# Tuning a minibinder against a Streptomyces membrane protein

The starting design was a 64-residue minibinder that laid its third strand alongside a strand of the target, an integral membrane protein from Streptomyces (possibly just one domain of it).

Target sequence: MPAPGAEYAEELAYVYDAVAEGDTVRVTVEPLRTVRGGATPTGEVHTLTLPRGTPVEARRLSGGNPADLRLDELLDRLAAGRKWAFAIDYDGEGRVHSLREAYWLGD

Starting binder: PRVVDIIPDLEDGRIVYRIFIESDSGRLFVLSTYDKRLVDKLRRGDAEAIEAVIRIAIHPLRDN

Structure prediction before any mutation:
Amino acid sequence: MPAPGAEYAEELAYVYDAVAEGDTVRVTVEPLRTVRGGATPTGEVHTLTLPRGTPVEARRLSGGNPADLRLDELLDRLAAGRKWAFAIDYDGEGRVHSLREAYWLGD
Amino acid sequence: PRVVDIIPDLEDGRIVYRIFIESDSGRLFVLSTYDKRLVDKLRRGDAEAIEAVIRIAIHPLRDN
Repeated sequence: MPAPGAEYAEELAYVYDAVAEGDTVRVTVEPLRTVRGGATPTGEVHTLTLPRGTPVEARRLSGGNPADLRLDELLDRLAAGRKWAFAIDYDGEGRVHSLREAYWLGD
Repeated sequence: PRVVDIIPDLEDGRIVYRIFIESDSGRLFVLSTYDKRLVDKLRRGDAEAIEAVIRIAIHPLRDN
């Protein structure tokens, strides 16, 4: 997990669903925008296709710091029907480099 | 693009500042930092500081 002060920023989005398709995962996302100082969905739902090895970090239900999560574990958590906010890091080619749960968002 | 908010939080016992940047297309980006001096400059409207964080957050190769 990159330390704060790194030379990049992450796009905020809700993640609703993820479907495994061979060596990739198709993720349904909705970018966020700001309204009155809070983050709110844009209404622009689309998909991103990620390699299965894309790093994912999220807090475990037992607590503690965010930890590496396999995309398959993300699928299981999304199946509970809750949307999750993520910070999405895109590489210099516009591909997703990593997903980090934005647990601090919304409060 | 503009800086729309700066929110402090605690992460592992340290204060982390999350700088929120809105692109011209309305998409929301976040840059996280421990650097309070940068945050103080941003809060007082320092033009060089604002331009620097916008450049980091909304680099053309990262806009998609």

Binder Leu28 formed backbone hydrogen bonds with target Leu12 and Leu32, and binder Val30 did so with target Glu10. Binder Phe20 rested against target Leu12, Trp104 and Leu105, while binder Arg27 and Arg62 made salt bridges to target Glu11 and Asp89, respectively.

Every structure and binding outcome here was predicted by computer, not measured. Each step made substitutions in the parent, meaning the best design up to that point.

## Step 1: L61N, N64W

L61N and N64W left predicted affinity about the same, so the parent stayed. In the binder's tail, Trp64 gained packing against target Val29, Pro31, His46, Leu48 and Tyr90, while Asn61 only grazed target Gly92, where leucine had packed. Binder Arg18 ended up near the like-charged target Arg100, and binder Glu11 and Ile56 lost contacts. Gains and losses may have cancelled.

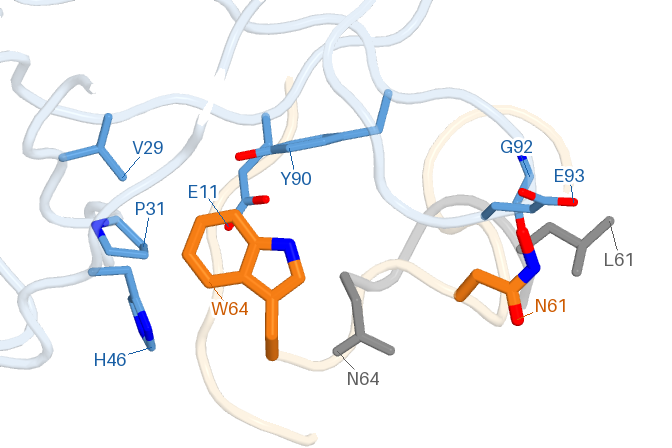
N64W and L61N near target Pro31, His46, Tyr90 and Gly92, with the old binder overlaid on the new pose (old side chains gray, new ones orange, target residues blue). Throughout, dashed lines are the polar contacts of just the one model drawn; some don't hold up in repeat predictions, and the text doesn't count them.

## Step 2: V30I, L61F

With V30I and L61F, predicted affinity fell sharply, and the model could no longer place the binder reliably. Binder Val30 had sat against target Leu12 and Trp104, and Leu61 against target Gly92. Both replacements added bulk, but the contacts did not reveal which mattered.

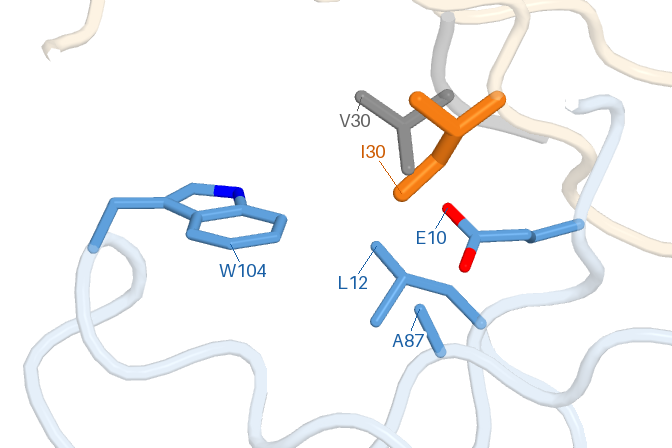
V30I beside target Glu10, Leu12, Ala87 and Trp104.

## Step 3: R18I, V30R, R62G

R18I, V30R and R62G were expected to hurt badly. No dependable pose emerged. Arg30 brought a long, charged side chain to the hydrophobic spot by target Leu12 and Trp104, Ile18 replaced an arginine that had lain on that tryptophan, and Gly62 could not bridge to target Asp89. Any of these could have contributed.

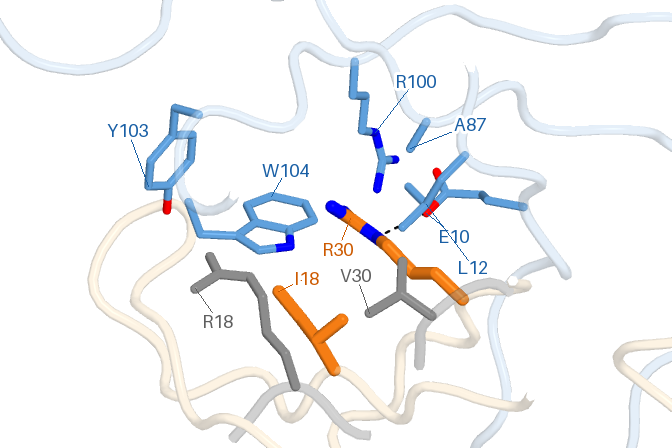
V30R and R18I with target Leu12, Arg100, Tyr103 and Trp104.

## Step 4: E11S, F20D, E22Y

Predicted affinity was far lower with E11S, F20D and E22Y, and the binding mode became uncertain. Binder Glu11 had hydrogen-bonded to target Tyr103, and Glu22 had packed against target Thr34. Replacing the Phe20 ring with a carboxylate beside target Leu12, Trp104 and Leu105 looked especially costly, though it was not tested alone.

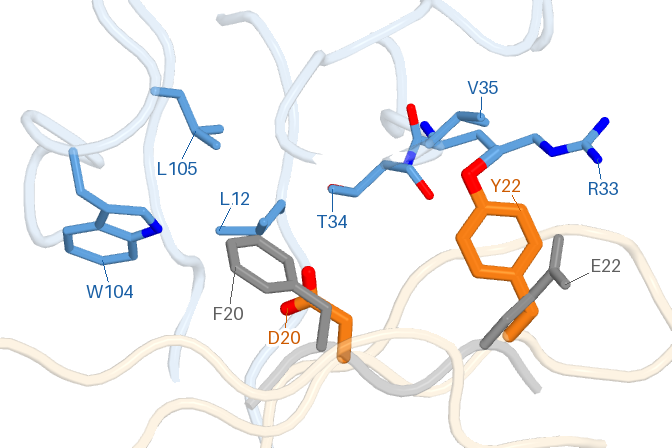
F20D and E22Y near target Leu12, Thr34, Trp104 and Leu105.

## Step 5: R27E, L61M, R62Q

R27E, L61M and R62Q lowered predicted affinity greatly, leaving no trustworthy complex. Binder Glu27 would be expected to repel target Glu11, which arginine had attracted, and neutral Gln62 could not keep the salt bridge to target Asp89. Met61 was a milder change next to target Gly92.

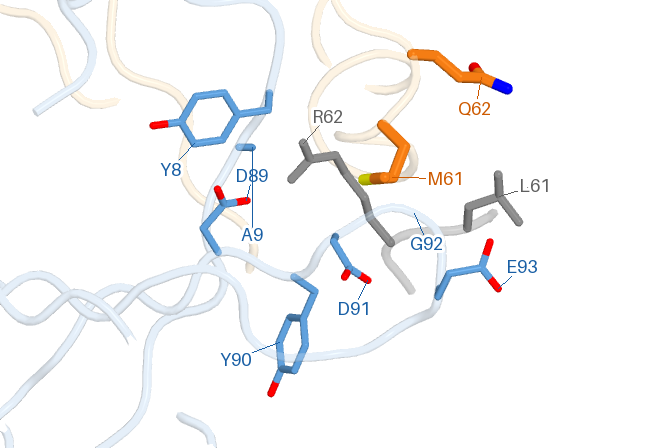
R62Q and L61M, overlaid on the parent's pose, near target Asp89, Tyr90 and Gly92.

## Step 6: F20I, V30K, S32Y

F20I, V30K and S32Y were expected to do severe harm. The model found no convincing placement. Binder Phe20 and Val30 had together covered target Leu12 and Trp104, so removing the ring and adding a charge probably spoiled that patch. Tyr32 also added bulk where serine had only brushed target Gly5.

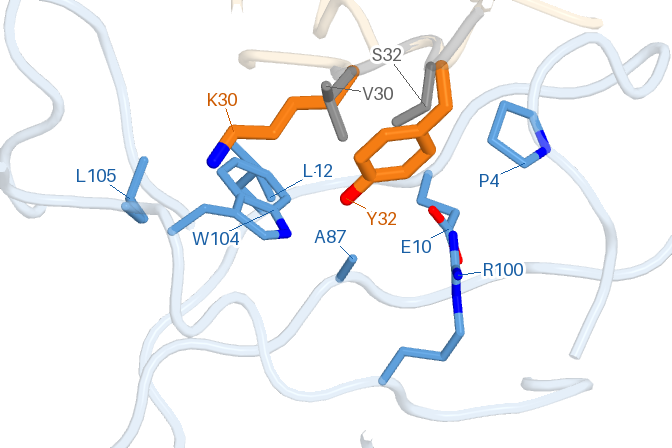
V30K and S32Y, overlaid on the parent's pose, near target Pro4, Leu12 and Trp104.

## Step 7: D9R, I56Y

D9R and I56Y raised predicted affinity, and this variant became the parent. On the binder's first strand, Asp9 had hardly reached target Trp104, whereas Arg9 lay against Tyr103 and Trp104 and formed a salt bridge with Asp107. Arginine suits such a site because it can rest on aromatic rings while pairing with an acid.

In the second helix, Tyr56 packed against target Pro2, where isoleucine had met Glu7 and Tyr8. Binder Leu28, Phe29 and His59 also gained packing. The two substitutions' contributions could not be separated.

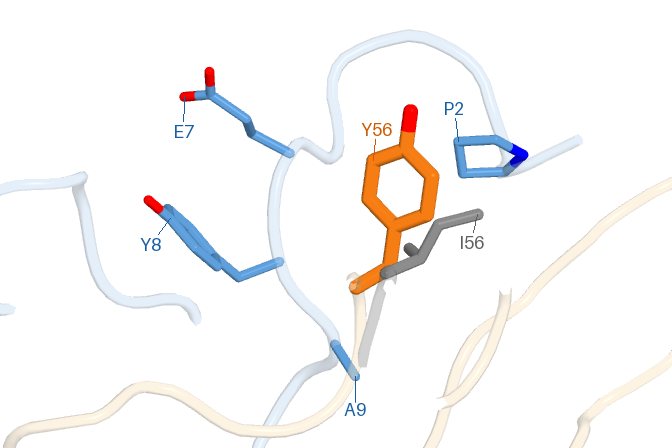
I56Y with target Pro2, Glu7, Tyr8 and Ala9.

## Step 8: R27F, F29L

Predicted affinity dropped with R27F and F29L, both on the binder's third strand. Phe27 gave up the salt bridge to target Glu11 and packed against Pro31, Thr42 and Glu44. Leu29 retained only target Glu11, where phenylalanine had also covered Ala9 and Glu10. The new packing apparently did not repay these losses.

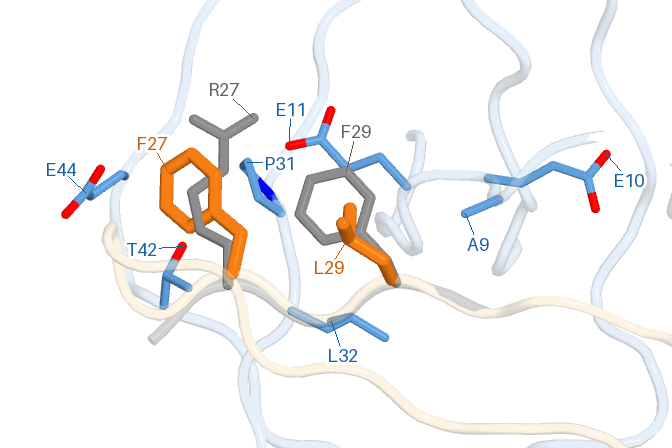
R27F and F29L near target Ala9, Glu10, Glu11, Pro31 and Glu44.

## Step 9: R27Y, T33P, H59K

R27Y, T33P and H59K were expected to hurt a great deal. Binder Tyr27 hydrogen-bonded to target Glu44 but lost the Glu11 salt bridge, and Lys59 lost histidine's contact with target Tyr8. Pro33, lacking a backbone NH, may have disturbed the third strand. The pose shifted, taking binder Phe20 off target Leu105 and binder Glu22 off target Thr34.

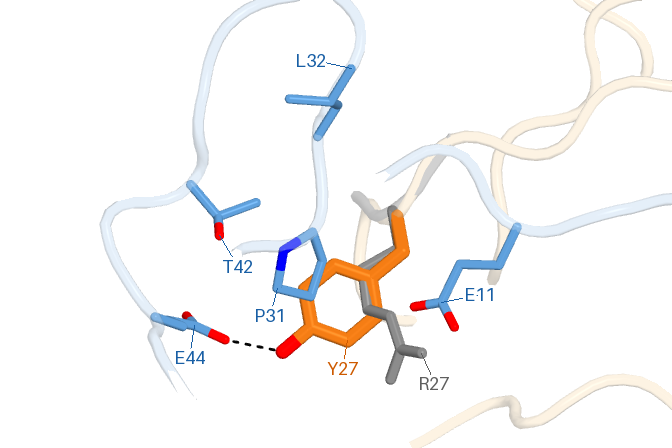
R27Y among target Glu11, Pro31, Thr42 and Glu44.

## Step 10: R27P, Y56N

R27P and Y56N gave much lower predicted affinity and no reliable pose. Proline removed the charge facing target Glu11 and may have distorted the backbone next to binder Leu28, which paired with the target. Asn56 lacked the ring that had met target Pro2.

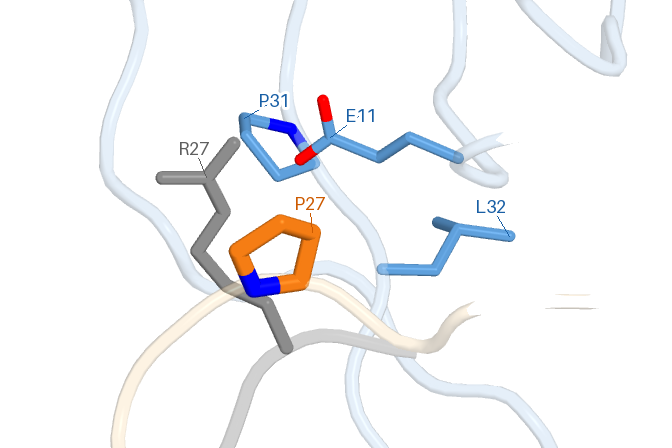
R27P, overlaid on the parent's pose, near target Glu11, Pro31 and Leu32.

## Step 11: L28Y, F29N, D35Y

For L28Y, F29N and D35Y, the predicted loss of affinity was large, and the binder's position was unresolved. Binder Leu28 had fitted against target Leu12, Arg33 and Ala39, possibly too snugly for tyrosine. Asn29 offered less surface than phenylalanine to target Ala9, Glu10 and Glu11. Binder Asp35 had made no consistent contact.

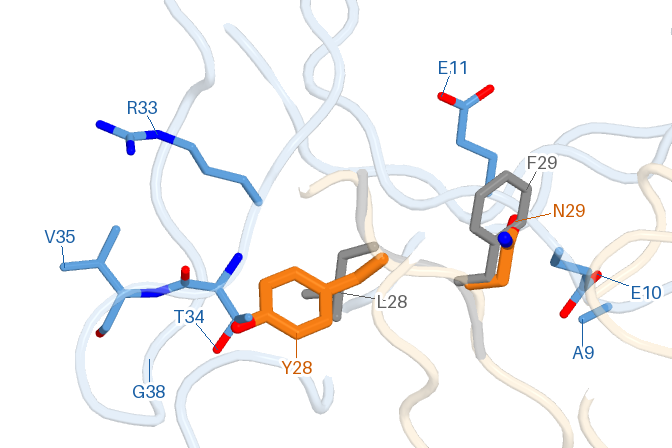
L28Y and F29N, overlaid on the parent's pose, near target Ala9, Glu10, Glu11 and Arg33.

## Step 12: R18Y, E22M, Y56H

R18Y, E22M and Y56H cut predicted affinity steeply. Binder Tyr18 still lay on target Trp104, but Met22 lost target Thr34, and His56 met target Glu7 instead of Pro2. Binder Phe20 and Leu28 also lost some packing. A salt bridge appeared between binder Asp5 and target Arg36, so these mixed changes did not readily explain such a large drop.

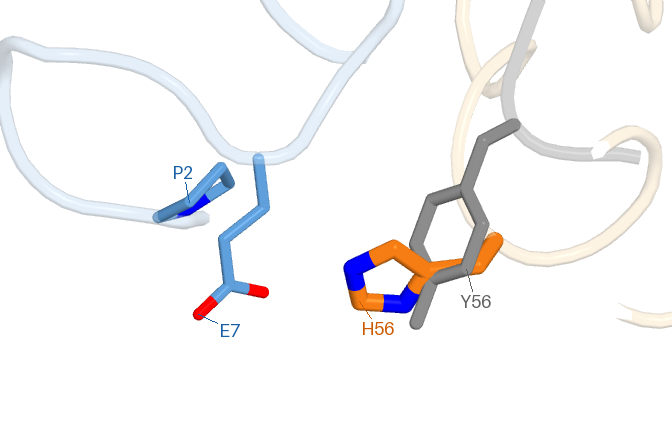
Y56H beside target Pro2 and Glu7.

## Step 13: S32G, H59F

S32G and H59F were expected to hurt heavily, with no credible pose remaining. Binder Ser32 had only skimmed target Ala3, and His59 had packed against target Tyr8. Glycine may have loosened the strand, and phenylalanine lacks histidine's polar atoms, but the old contacts offered little explanation.

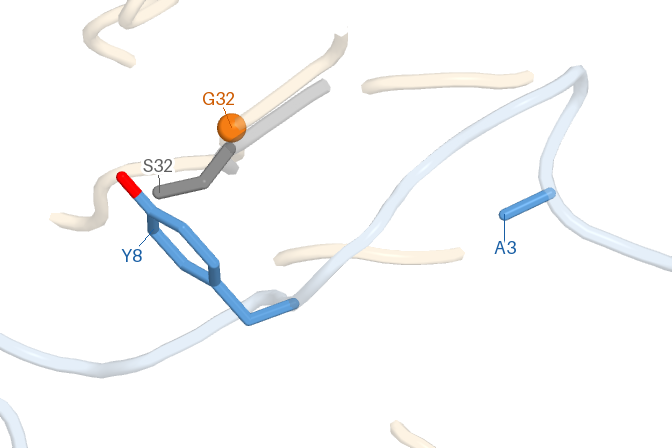
S32G near target Ala3 and Tyr8.

## Step 14: R18H, A57R, H59R

R18H, A57R and H59R made predicted affinity far higher, and all three were carried into the new parent. In the loop after the binder's second helix, Ala57 had scarcely reached target Ala9. Arg57 made a backbone-to-backbone hydrogen bond with it and also bonded to the backbone of target Glu7. Arg59 kept histidine's contact with target Tyr8, extended across Tyr90, Asp91 and Gly92, and hydrogen-bonded to the Tyr90 backbone. Arginine's reach and hydrogen-bond donors plausibly suited these backbone-rich surfaces.

Binder His18 stayed on target Trp104. Elsewhere, binder Asp12 and Ser32 gained hydrogen bonds to target Asn65 and Arg100, respectively, and binder Val16 reached target Pro4. No substitution could be credited alone.

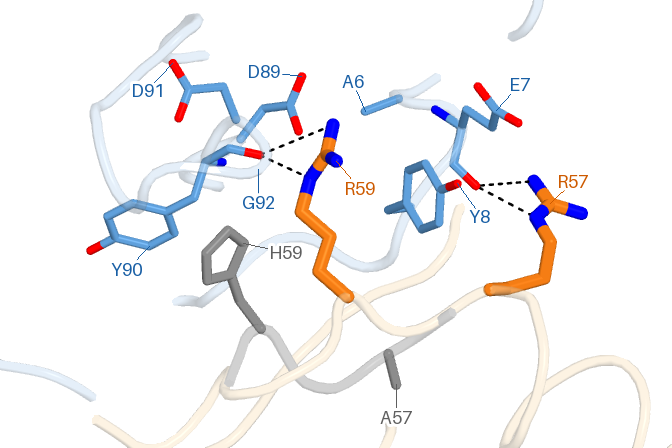
H59R and A57R with target Glu7, Tyr8, Tyr90, Asp91 and Gly92.

## Step 15: Y34R, A52V

Y34R and A52V lowered predicted affinity. Binder Tyr34, in a loop, had packed against target Ala3 and Pro4, whereas Arg34 made no lasting contact, and binder Ser32 also left Pro4. Position 52 stayed off the interface. Aromatic rings pack well against proline, so losing the ring was a plausible cause.

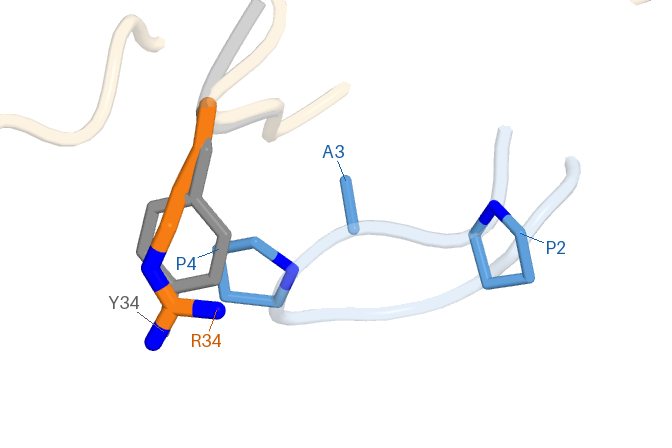
Y34R near target Pro2, Ala3 and Pro4.

## Step 16: R43E, V53D, P60I

R43E, V53D and P60I were expected to hurt. None of these binder positions held a steady target contact before or after, so the effect was presumably indirect, perhaps through helix stability or loop shape. Binder Arg59 lost its packing against target Tyr90 and binder Tyr34 left target Ala3, although binder Ser32 and Tyr56 gained hydrogen bonds.

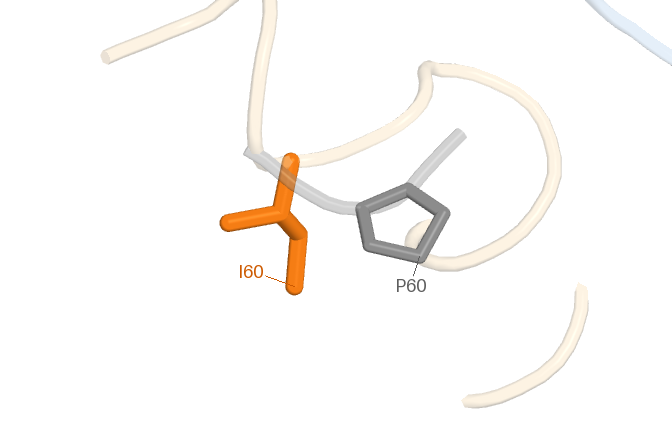
P60I, with no target residue close enough to draw.

## Step 17: D12E, V30I, Y34F

Predicted affinity was lower with D12E, V30I and Y34F. Binder Glu12 kept the hydrogen bond to target Asn65, and Ile30 kept valine's contacts while adding packing against target Glu10. Phe34 held target Pro4 but lost Ala3. These small changes left the cause unclear, though isoleucine at 30 was compatible with the pose in this parent.

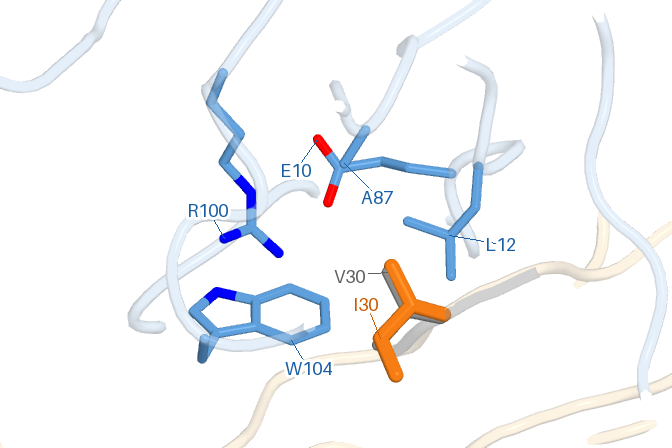
V30I with target Glu10, Leu12, Arg100 and Trp104.

## Step 18: F29R, V30T, S32Y

F29R, V30T and S32Y sent predicted affinity far lower, and the model settled on no clear pose. Arg29 removed the ring covering target Ala9, Glu10 and Glu11, and Thr30 put a hydroxyl by target Leu12 and Trp104. Tyr32 was probably too large to reproduce serine's hydrogen bond to target Arg100.

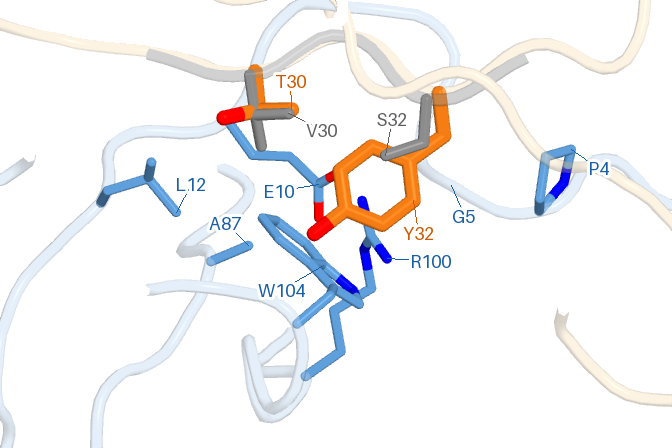
V30T and S32Y, overlaid on the parent's pose, near target Pro4, Leu12, Arg100 and Trp104.

## Step 19: D12N, Y34V

D12N and Y34V reduced predicted affinity. Binder Asn12 preserved the hydrogen bond to target Asn65, while Val34 no longer reached target Ala3 or Pro4. That suggested lost packing at 34, although removing the charge at 12 could also have mattered.

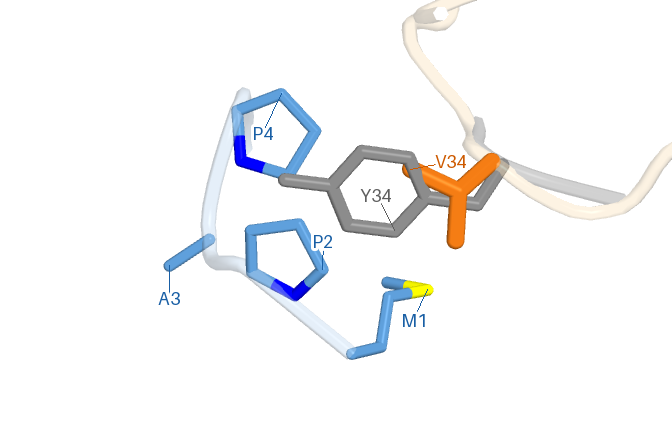
Y34V near target Pro2, Ala3 and Pro4.

## What this target wants from a binder

The best design came from step 14 and carried D9R, R18H, I56Y, A57R and H59R. Its interface was confidently modelled, and its predicted affinity was far above that of the start.

Final binder: PRVVDIIPRLEDGRIVYHIFIESDSGRLFVLSTYDKRLVDKLRRGDAEAIEAVIRYRIRPLRDN

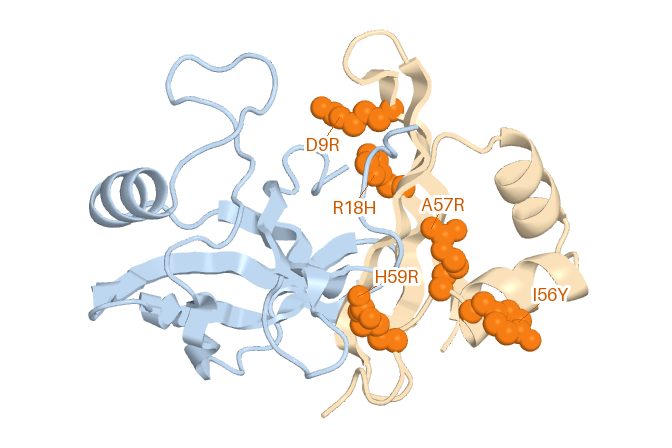
The final complex, with the target pale blue, the binder pale orange and side chains that differ from the start as orange spheres.

The predictions favored a paired strand with a hydrophobic center: binder Leu28 and Val30 bonded to the target backbone, Phe20 and Val30 covering target Leu12 and Trp104, and Phe29 across target Ala9 to Glu11. Around it, they favored binder Arg27 facing target Glu11 and Glu44, Arg9 and His18 against target Trp104, and a small polar Ser32 by target Arg100. They also favored Tyr34 against target Ala3 and Pro4, and long hydrogen-bond donors, Arg57 and Arg59, reaching the backbone at target Glu7 and Tyr90.

They disfavored variants that put polar or charged side chains at binder positions 20, 29 or 30, removed the positive charge at 27, introduced proline into the third strand, or replaced Ser32 or Tyr34. Because substitutions always came in groups, these preferences remained inferences about individual positions.